Target, PolyA polymerase from Eubacteriales: MQLKEHCNLEDFLKKTKECNSKVTFETSEGDILAMQSTLCQFIFVSLRHQPALLYGGKIQCEDENDYEVLKEFLH

Starting minibinder: SADLQEQIDALVEFFRENGADELADEFRERAERIVSEGSIEAIREYADEALSASRELRRQAAEMKNPALKELYIKSGEYEGAFGEAMREYAEQQ

In silico complex, binder last:
């Protein structure tokens, strides 16, 4: 699933902390970021300056139920 | 110590330069609290955490495809490592 444009990235990251499994972001070029690492969260927020990587990538949840936790930020 | 405070300030500035003001504030508060109020054991544990994070960031950087992300991972590892080393040295001086 992909991030919605114009979603609040900081709110999204706070919501990933409520997830029960590993959550990763894969960029459109195939780079993978662990969303629940503080420094990786910092790097993820910095992608706001590279929207093709940010909105062209996908969020992957190890537990399918975690997509429901994040669904307001995904399409 | 002057060296430790310098490394705390450097990592804070690195976060702020990249638009991560909340993370900069959280890091500064935690680091300064542990230095002023923490046991030697707590200081060493934080140092080990920072050094472990540095090694993981550098390991991940080797696999990054995007050059800008690769550079961010490398720099993050360098800043985190410098902080961790300064924190470890501070603990050894106590």
């Amino acid at each position: 699933m992909q991030l919605k444009e114009h979603c609040n990235l900081e709110d999204f990251l706070k919501k990933t902390k409520e997830c029960n499994s590993k959550v990763t972001f894969e960029t459109s070029e195939g780079d993978i970021l662990a969303m629940q690492s503080t420094l990786c969260q910092f790097i993820f927020v910095s992608l706001r300056h590279q929207p093709a990587l940010l909105y062209g990538g996908k969020i992957q949840c190890e537990d399918e139920n975690d997509y429901e936790v994040l669904k307001e930020f995904l399409h | 110590s002057a060296d430790l405070q310098e490394q705390i300030d450097a990592l804070v500035e690195f976060f702020r330069e990249n638009g991560a003001d909340e993370l900069a504030d959280e890091f500064r508060e935690r680091a300064e609290r542990i230095v002023s109020e923490g046991s030697i054991e707590a200081i060493r544990e934080y140092a080990d955490e920072a050094l472990s994070a540095s090694r993981e960031l550098r390991r991940q950087a080797a696999e990054m495809k995007n050059p800008a992300l690769k550079e961010l991972y490398i720099k993050s590892g360098e800043y985190e490592g410098a902080f961790g080393e300064a924190m470890r040295e501070y603990a050894e001086q106590q």

Every structure and outcome here is a prediction, based on scoring a modelled interface rather than on measurement.

Step 1. What do p.Phe14Trp and p.Phe27Tyr do to the starting binder? Its Phe14 rests against target Phe42, while its Phe27 has no steady target contact.

Result: The variant is far superior by the score, and both edits are kept. Binder Trp14 stays on target Phe42, binder Tyr27 grazes target Thr38, and contacts appear elsewhere with target Leu33 and Val45. Broader nonpolar packing may explain the gain, though neither edit is tested alone.

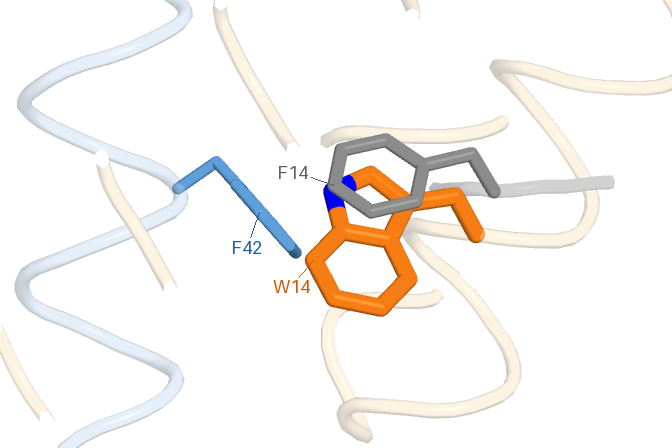
Binder edit p.Phe14Trp beside target Phe42, with the old side chain gray, the new one orange and the target blue. The close-ups each come from a single predicted structure, whose polar contacts are dashed; a bond that most other predictions lack is treated as absent in the text.

Step 2. How do p.Phe15Val and p.Leu69Phe fare? Binder Phe15 touches target Leu39 and Phe42; binder Leu69 touches target Asp31, Leu33 and Leu47.

Result: By the score, this is far inferior to the best design so far. Binder Val15 keeps only target Phe42, and binder Phe69 trades target Leu33 for Thr27 and Ile43. The bulky ring may shift the binder, since several contacts elsewhere disappear.

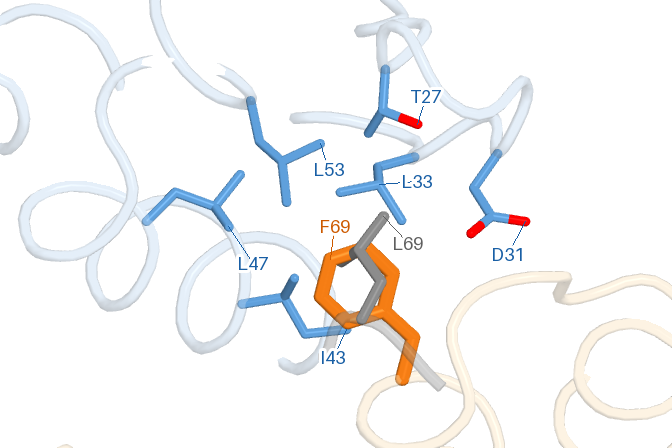
Edit p.Leu69Phe among target Thr27, Asp31, Ile43 and Leu47.

Step 3. What follows from p.Trp14Asp with p.Leu72Trp? Binder Trp14 lies on target Phe42, and binder Leu72 on target Ile43 and Ser46.

Result: The pair is far inferior by the score and is dropped. Binder Asp14 hardly reaches target Phe42, although binder Trp72 now meets it. A carboxylate probably suits that aromatic surface poorly, and the larger side chain may crowd it.

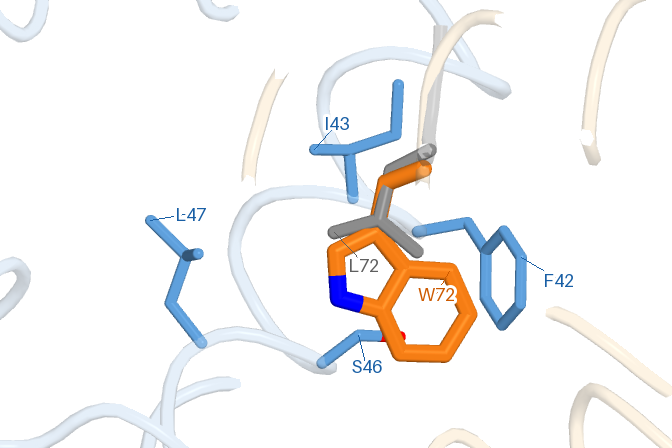
Edit p.Leu72Trp near target Phe42, Ile43 and Ser46.

Step 4. What if p.Phe15Val comes with p.Leu69Val? Binder Phe15 again starts on target Leu39 and Phe42, and binder Leu69 on target Asp31, Leu33 and Leu47.

Result: The score is about level, so neither edit is adopted. Binder Val15 keeps target Phe42, while binder Val69 only brushes its neighbours. This variant differs from that of step 2 only at binder position 69, which points to the phenylalanine there as the cause of that loss.

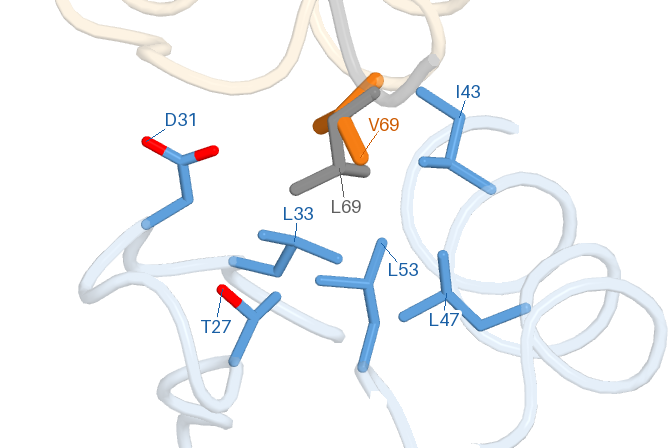
Edit p.Leu69Val among target Asp31, Leu33, Leu47 and Leu53.

Step 5. Where do p.Met64Leu and p.Leu72Met lead? Binder Met64, in a loop, touches target Asp31; binder Leu72, in helix 4, touches target Ile43 and Ser46.

Result: The variant roughly ties with the best design so far, which stays. Binder Leu64 keeps target Asp31, and binder Met72 exchanges target Ser46 for Phe42. Both sites seem to accept nonpolar side chains of similar size.

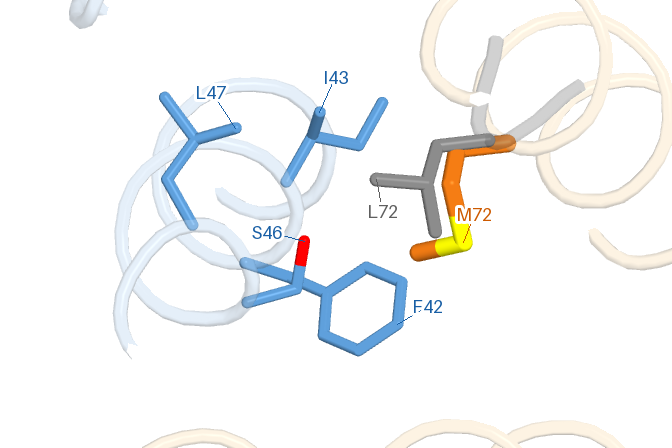
Edit p.Leu72Met beside target Phe42, Ile43 and Ser46.

Step 6. What comes of p.Trp14Leu and p.Ala68Arg? Binder Trp14 sits against target Phe42, and binder Ala68 just reaches target Gln50.

Result: This design is superior by the score, and both edits carry forward. Binder Leu14 still meets target Phe42, so that contact needs no aromatic partner, and binder Arg68 only skims target Gln50. With contacts lost elsewhere and none added, the interface does not explain the gain.

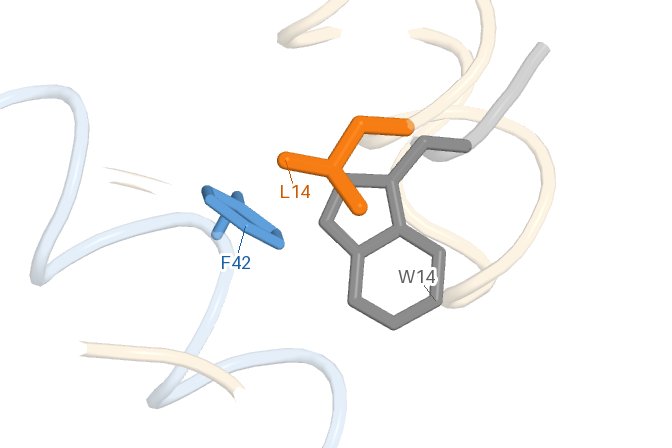
Edit p.Trp14Leu next to target Phe42.

Step 7. How does the design respond to p.Leu57Gln and p.Leu69Ile? Binder Leu57, in helix 3, touches target Leu39; binder Leu69 now rests on target Leu47.

Result: Superior by the score, this becomes the best design so far. Both positions keep their partners. Binder Lys65 gains a hydrogen bond to the backbone of target Gly30, and binder Leu72 reaches target Phe42, suggesting that the binder settles a little more snugly.

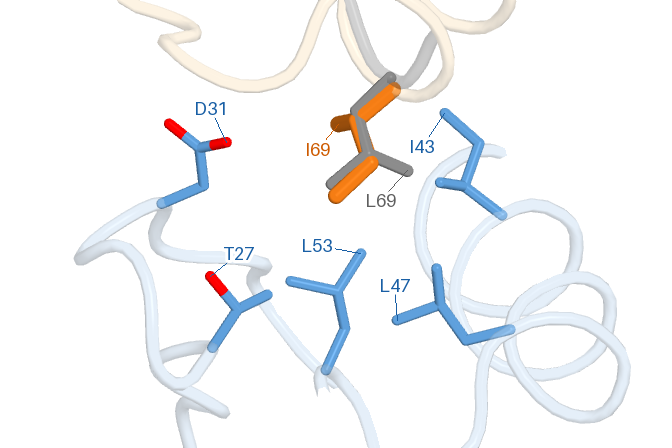
Edit p.Leu69Ile near target Ile43, Leu47 and Leu53.

Step 8. What happens with p.Asn18Ala and p.Lys65Ile? Binder Asn18 touches target Phe42. Binder Lys65 bonds to target Gly30 and lies against target Asp31, with which it makes a backbone hydrogen bond.

Result: The variant is far inferior by the score and is set aside. It cannot be placed reliably on the target, so its contacts are unknown. Losing the lysine's polar interaction or the asparagine's packing could be responsible.

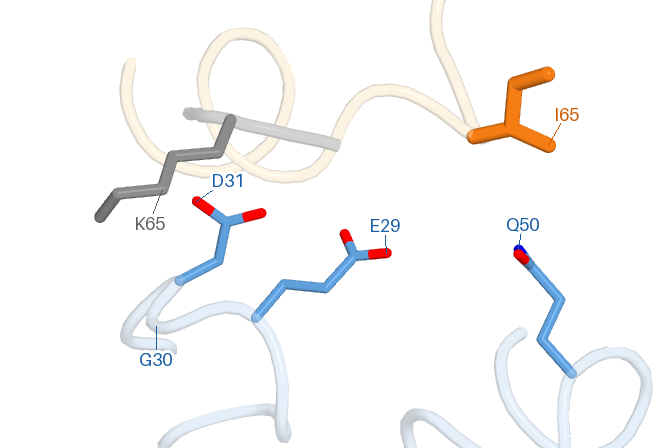
Edit p.Lys65Ile, laid onto the earlier design's pose, near target Glu29, Gly30 and Asp31.

Step 9. What is the effect of p.Asn66Asp with p.Ser76Pro? Binder Asn66 hydrogen-bonds to target Glu29 and makes a backbone hydrogen bond with target Asp31; binder Ser76 touches target Leu39.

Result: The score marks this pair as far inferior, and it is discarded. Binder Asp66 puts a negative charge beside target Glu29 in place of a hydrogen bond. Binder Pro76 adds contact with target Phe42, but proline tends to distort helices. Repulsion, distortion or both may be at work.

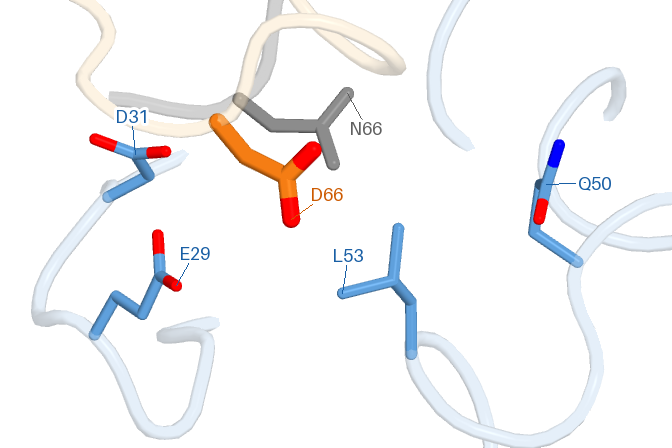
Edit p.Asn66Asp beside target Glu29 and Asp31.

Step 10. How do p.Gln57Tyr and p.Ile69Trp compare with the best design so far? Binder Gln57 contacts target Leu39, and binder Ile69 contacts target Leu47.

Result: They are far inferior by the score and are not kept. No dependable bound arrangement emerges. Excess bulk at binder position 69 would agree with step 2, though the tyrosine may also contribute.

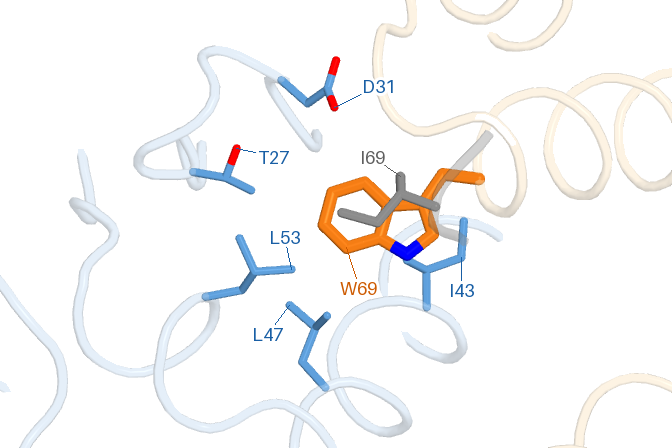
Edit p.Ile69Trp among target Thr27, Asp31, Ile43 and Leu47.

Step 11. What do p.Leu23Asn and p.Met64Phe bring? Binder Leu23, in helix 2, lies against target Gln41 and Phe42, and binder Met64 against target Asp31.

Result: Far inferior by the score, the variant is dropped. Binder Asn23 loses target Gln41, while binder Phe64 adds target Leu33 and the loop's bond to target Gly30 vanishes. A polar amide may be costly against target Phe42, or the new ring may disturb the loop.

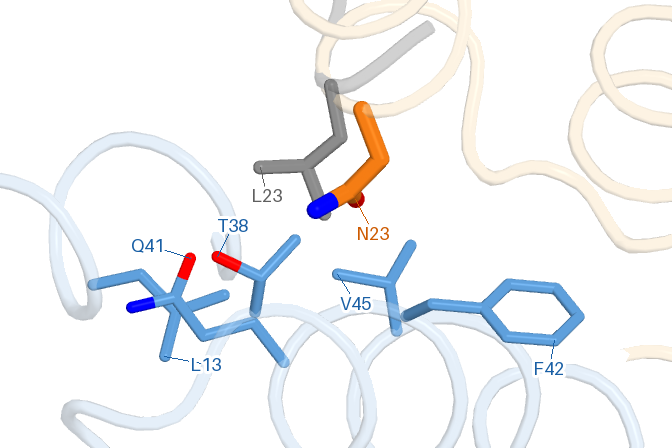
Edit p.Leu23Asn near target Gln41, Phe42 and Val45.

Step 12. What about p.Leu14Phe with p.Arg68Leu? Binder Leu14 rests on target Phe42, and binder Arg68 lightly touches target Gln50.

Result: This combination is far inferior by the score, so both edits are left behind. Binder Phe14 keeps target Phe42, and binder Leu68 sits more firmly on target Gln50. Binder Phe15 and Ala20 lose target Leu39 and Val45, respectively, which may reflect a less favorable seating of helix 1.

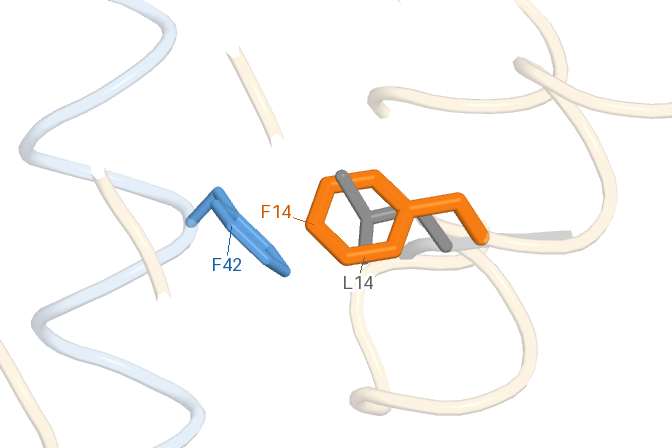
Edit p.Leu14Phe beside target Phe42.

Step 13. How do p.Gly19Glu and p.Leu72Val play out? Binder Gly19, in a loop, grazes target Glu10, Val45 and Arg48; binder Leu72 meets target Phe42 and Ile43.

Result: The best design so far stands, as this one is far inferior by the score. Binder Glu19 hydrogen-bonds to target His49 and binder Val72 keeps both partners, but binder Ala20 loses target Val45. The turn may need glycine's flexibility, or valine may fill its space less well.

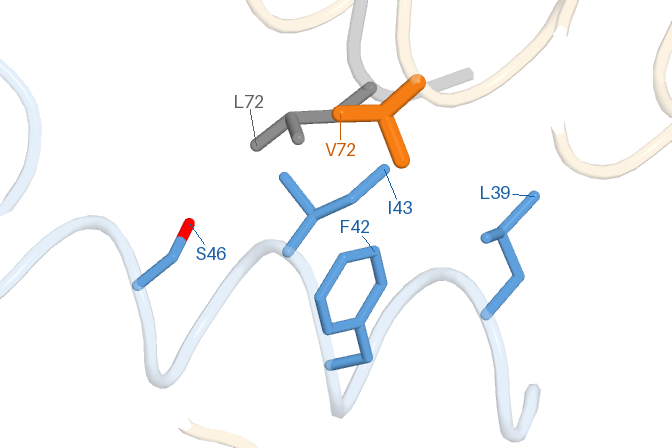
Edit p.Leu72Val near target Phe42 and Ile43.

Step 14. What changes with p.Phe15Tyr and p.Asn66Tyr? Binder Phe15 touches target Thr38, Leu39 and Phe42, while binder Asn66 bonds to target Glu29 and Asp31.

Result: The pair proves far inferior by the score and is rejected. Its placement on the target is uncertain. Plausible causes are a buried hydroxyl at binder position 15 and, as in step 9, loss of the asparagine's hydrogen bond.

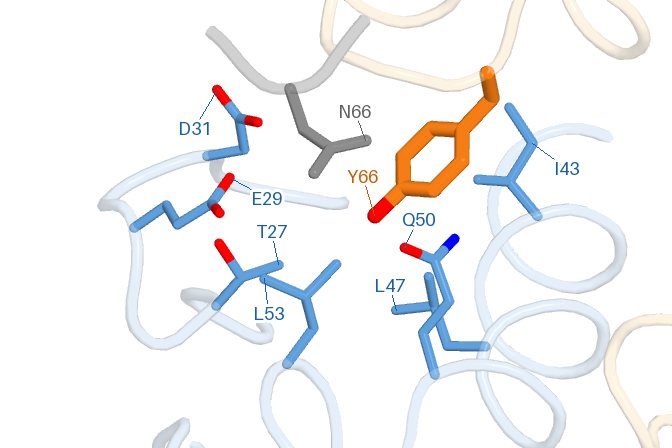
Edit p.Asn66Tyr, laid onto the earlier design's pose, near target Glu29 and Asp31.

Step 15. Where do p.Leu23Val and p.Glu80Ser take the design? Binder Leu23 contacts target Gln41 and Phe42, and binder Glu80 contacts target Leu39.

Result: The variant is superior by the score, and both edits are kept. Each position retains its partners, binder Gly19 gains a backbone hydrogen bond with target Arg48, and binder Ile69 reaches target Ile43. Binder Glu22 no longer holds its charge close to target Glu10. That relief may help, as may removing a charge beside nonpolar target Leu39.

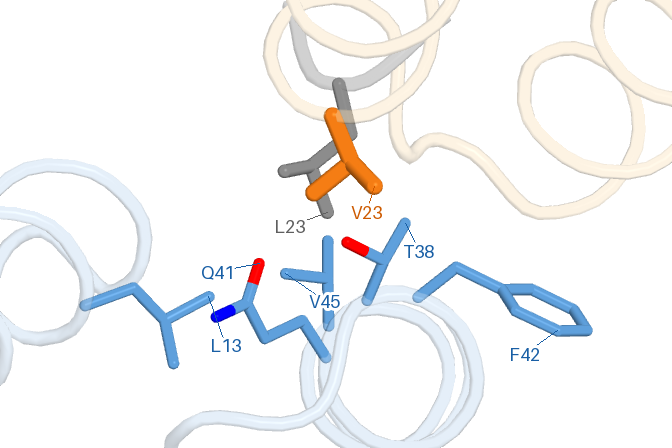
Edit p.Leu23Val beside target Gln41, Phe42 and Val45.

Step 16. What do p.Tyr73Ser and p.Gln93Asn do? Binder Tyr73 lies on target Cys40 and Ile43; binder Gln93 has no lasting target contact.

Result: The score is essentially unchanged, and neither edit is taken up. Binder Ser73 only brushes target Ile43, and binder Asn93 finds no steady partner. The tyrosine ring seems to matter less than its contacts suggest.

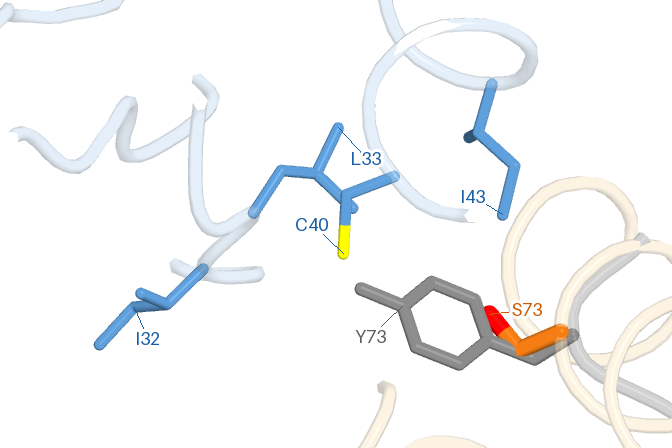
Edit p.Tyr73Ser near target Cys40 and Ile43.

Step 17. How does p.Ala53Gly fare alongside p.Glu92Asp? Binder Ala53 scarcely reaches target Leu39, and binder Glu92 has no regular partner on the target.

Result: The variant is comparable by the score, leaving the best design so far in place. Contacts stay as they were, probably because both positions lie at or beyond the interface's edge.

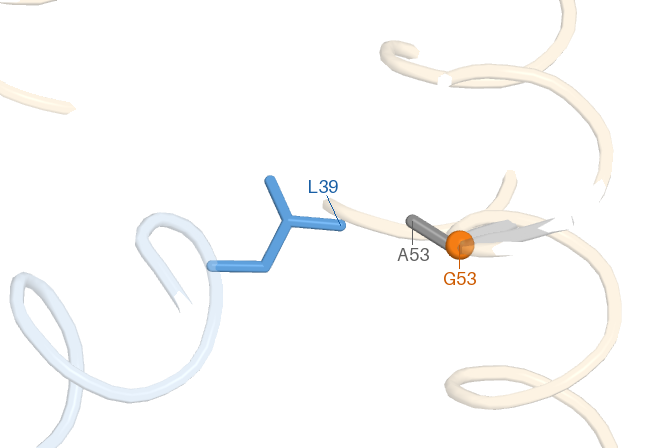
Edit p.Ala53Gly next to target Leu39.

Step 18. What follows from p.Asn18Met and p.Tyr73Met? Binder Asn18 touches target Phe42, and binder Tyr73 touches target Cys40 and Ile43.

Result: By the score the two designs are about even, so the edits are not retained. Binder Met18 adds target Ser46, binder Met73 keeps only target Ile43, and binder Glu22 nears the like charges of target Glu10 and Asp11. Gains and losses may cancel.

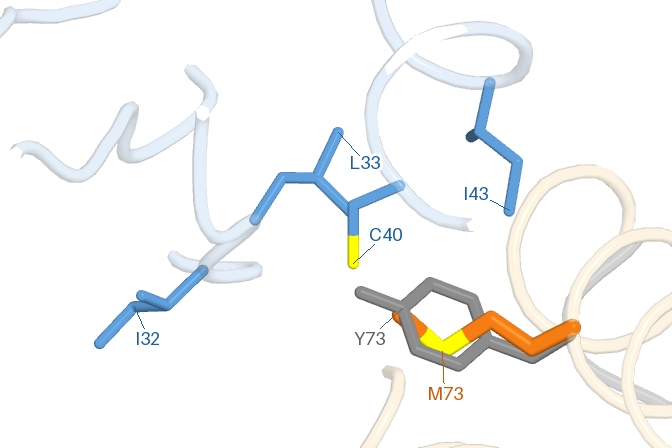
Edit p.Tyr73Met among target Ile32, Leu33, Cys40 and Ile43.

The best design overall comes from step 15 and is far superior to the start by the score, with a confidently predicted interface. It carries p.Phe14Leu, p.Leu23Val, p.Phe27Tyr, p.Leu57Gln, p.Ala68Arg, p.Leu69Ile and p.Glu80Ser.

Final sequence: SADLQEQIDALVELFRENGADEVADEYRERAERIVSEGSIEAIREYADEALSASREQRRQAAEMKNPRIKELYIKSGEYSGAFGEAMREYAEQQ

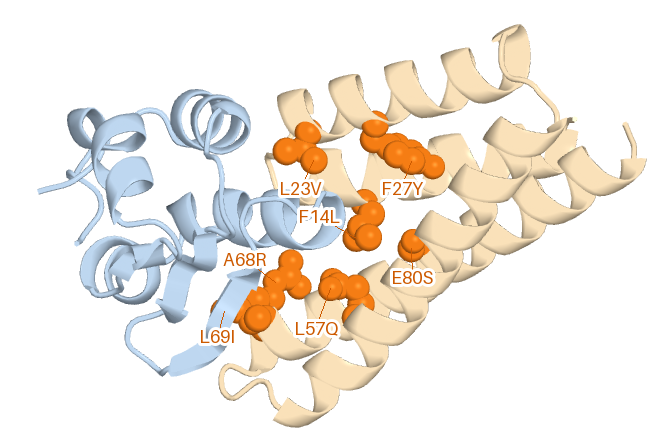
The whole final complex, with the target pale blue, the binder pale orange and the side chains that differ from the start as orange spheres.

The predictions favor a binder that covers the target's nonpolar helical surface at Leu39, Phe42, Ile43 and Leu47, largely with medium-sized side chains. Binder Leu14, Phe15, Asn18, Ala20, Val23 and Leu72 surround target Phe42. Binder position 69 favors an aliphatic residue, with isoleucine in the best design, and position 72 accepts leucine or methionine. Uncharged binder Gln57, Ser76 and Ser80 border target Leu39, while binder position 73 tolerates quite different side chains.

Around this patch, the predictions favor keeping the polar contacts: binder Lys65 and Asn66 with target Asp31, binder Asn66 with target Glu29, binder Gly19 with target Arg48, and salt bridges from binder Glu22 and Glu26 to target Lys14 and Lys17, respectively.

The clearest thing to avoid is an aromatic ring at binder position 69. Other warnings are less certain because the edits come in pairs. In the binder, the predictions lean against aspartate at 14, asparagine at 23, proline at 76, and replacing Gly19, Lys65 or Asn66.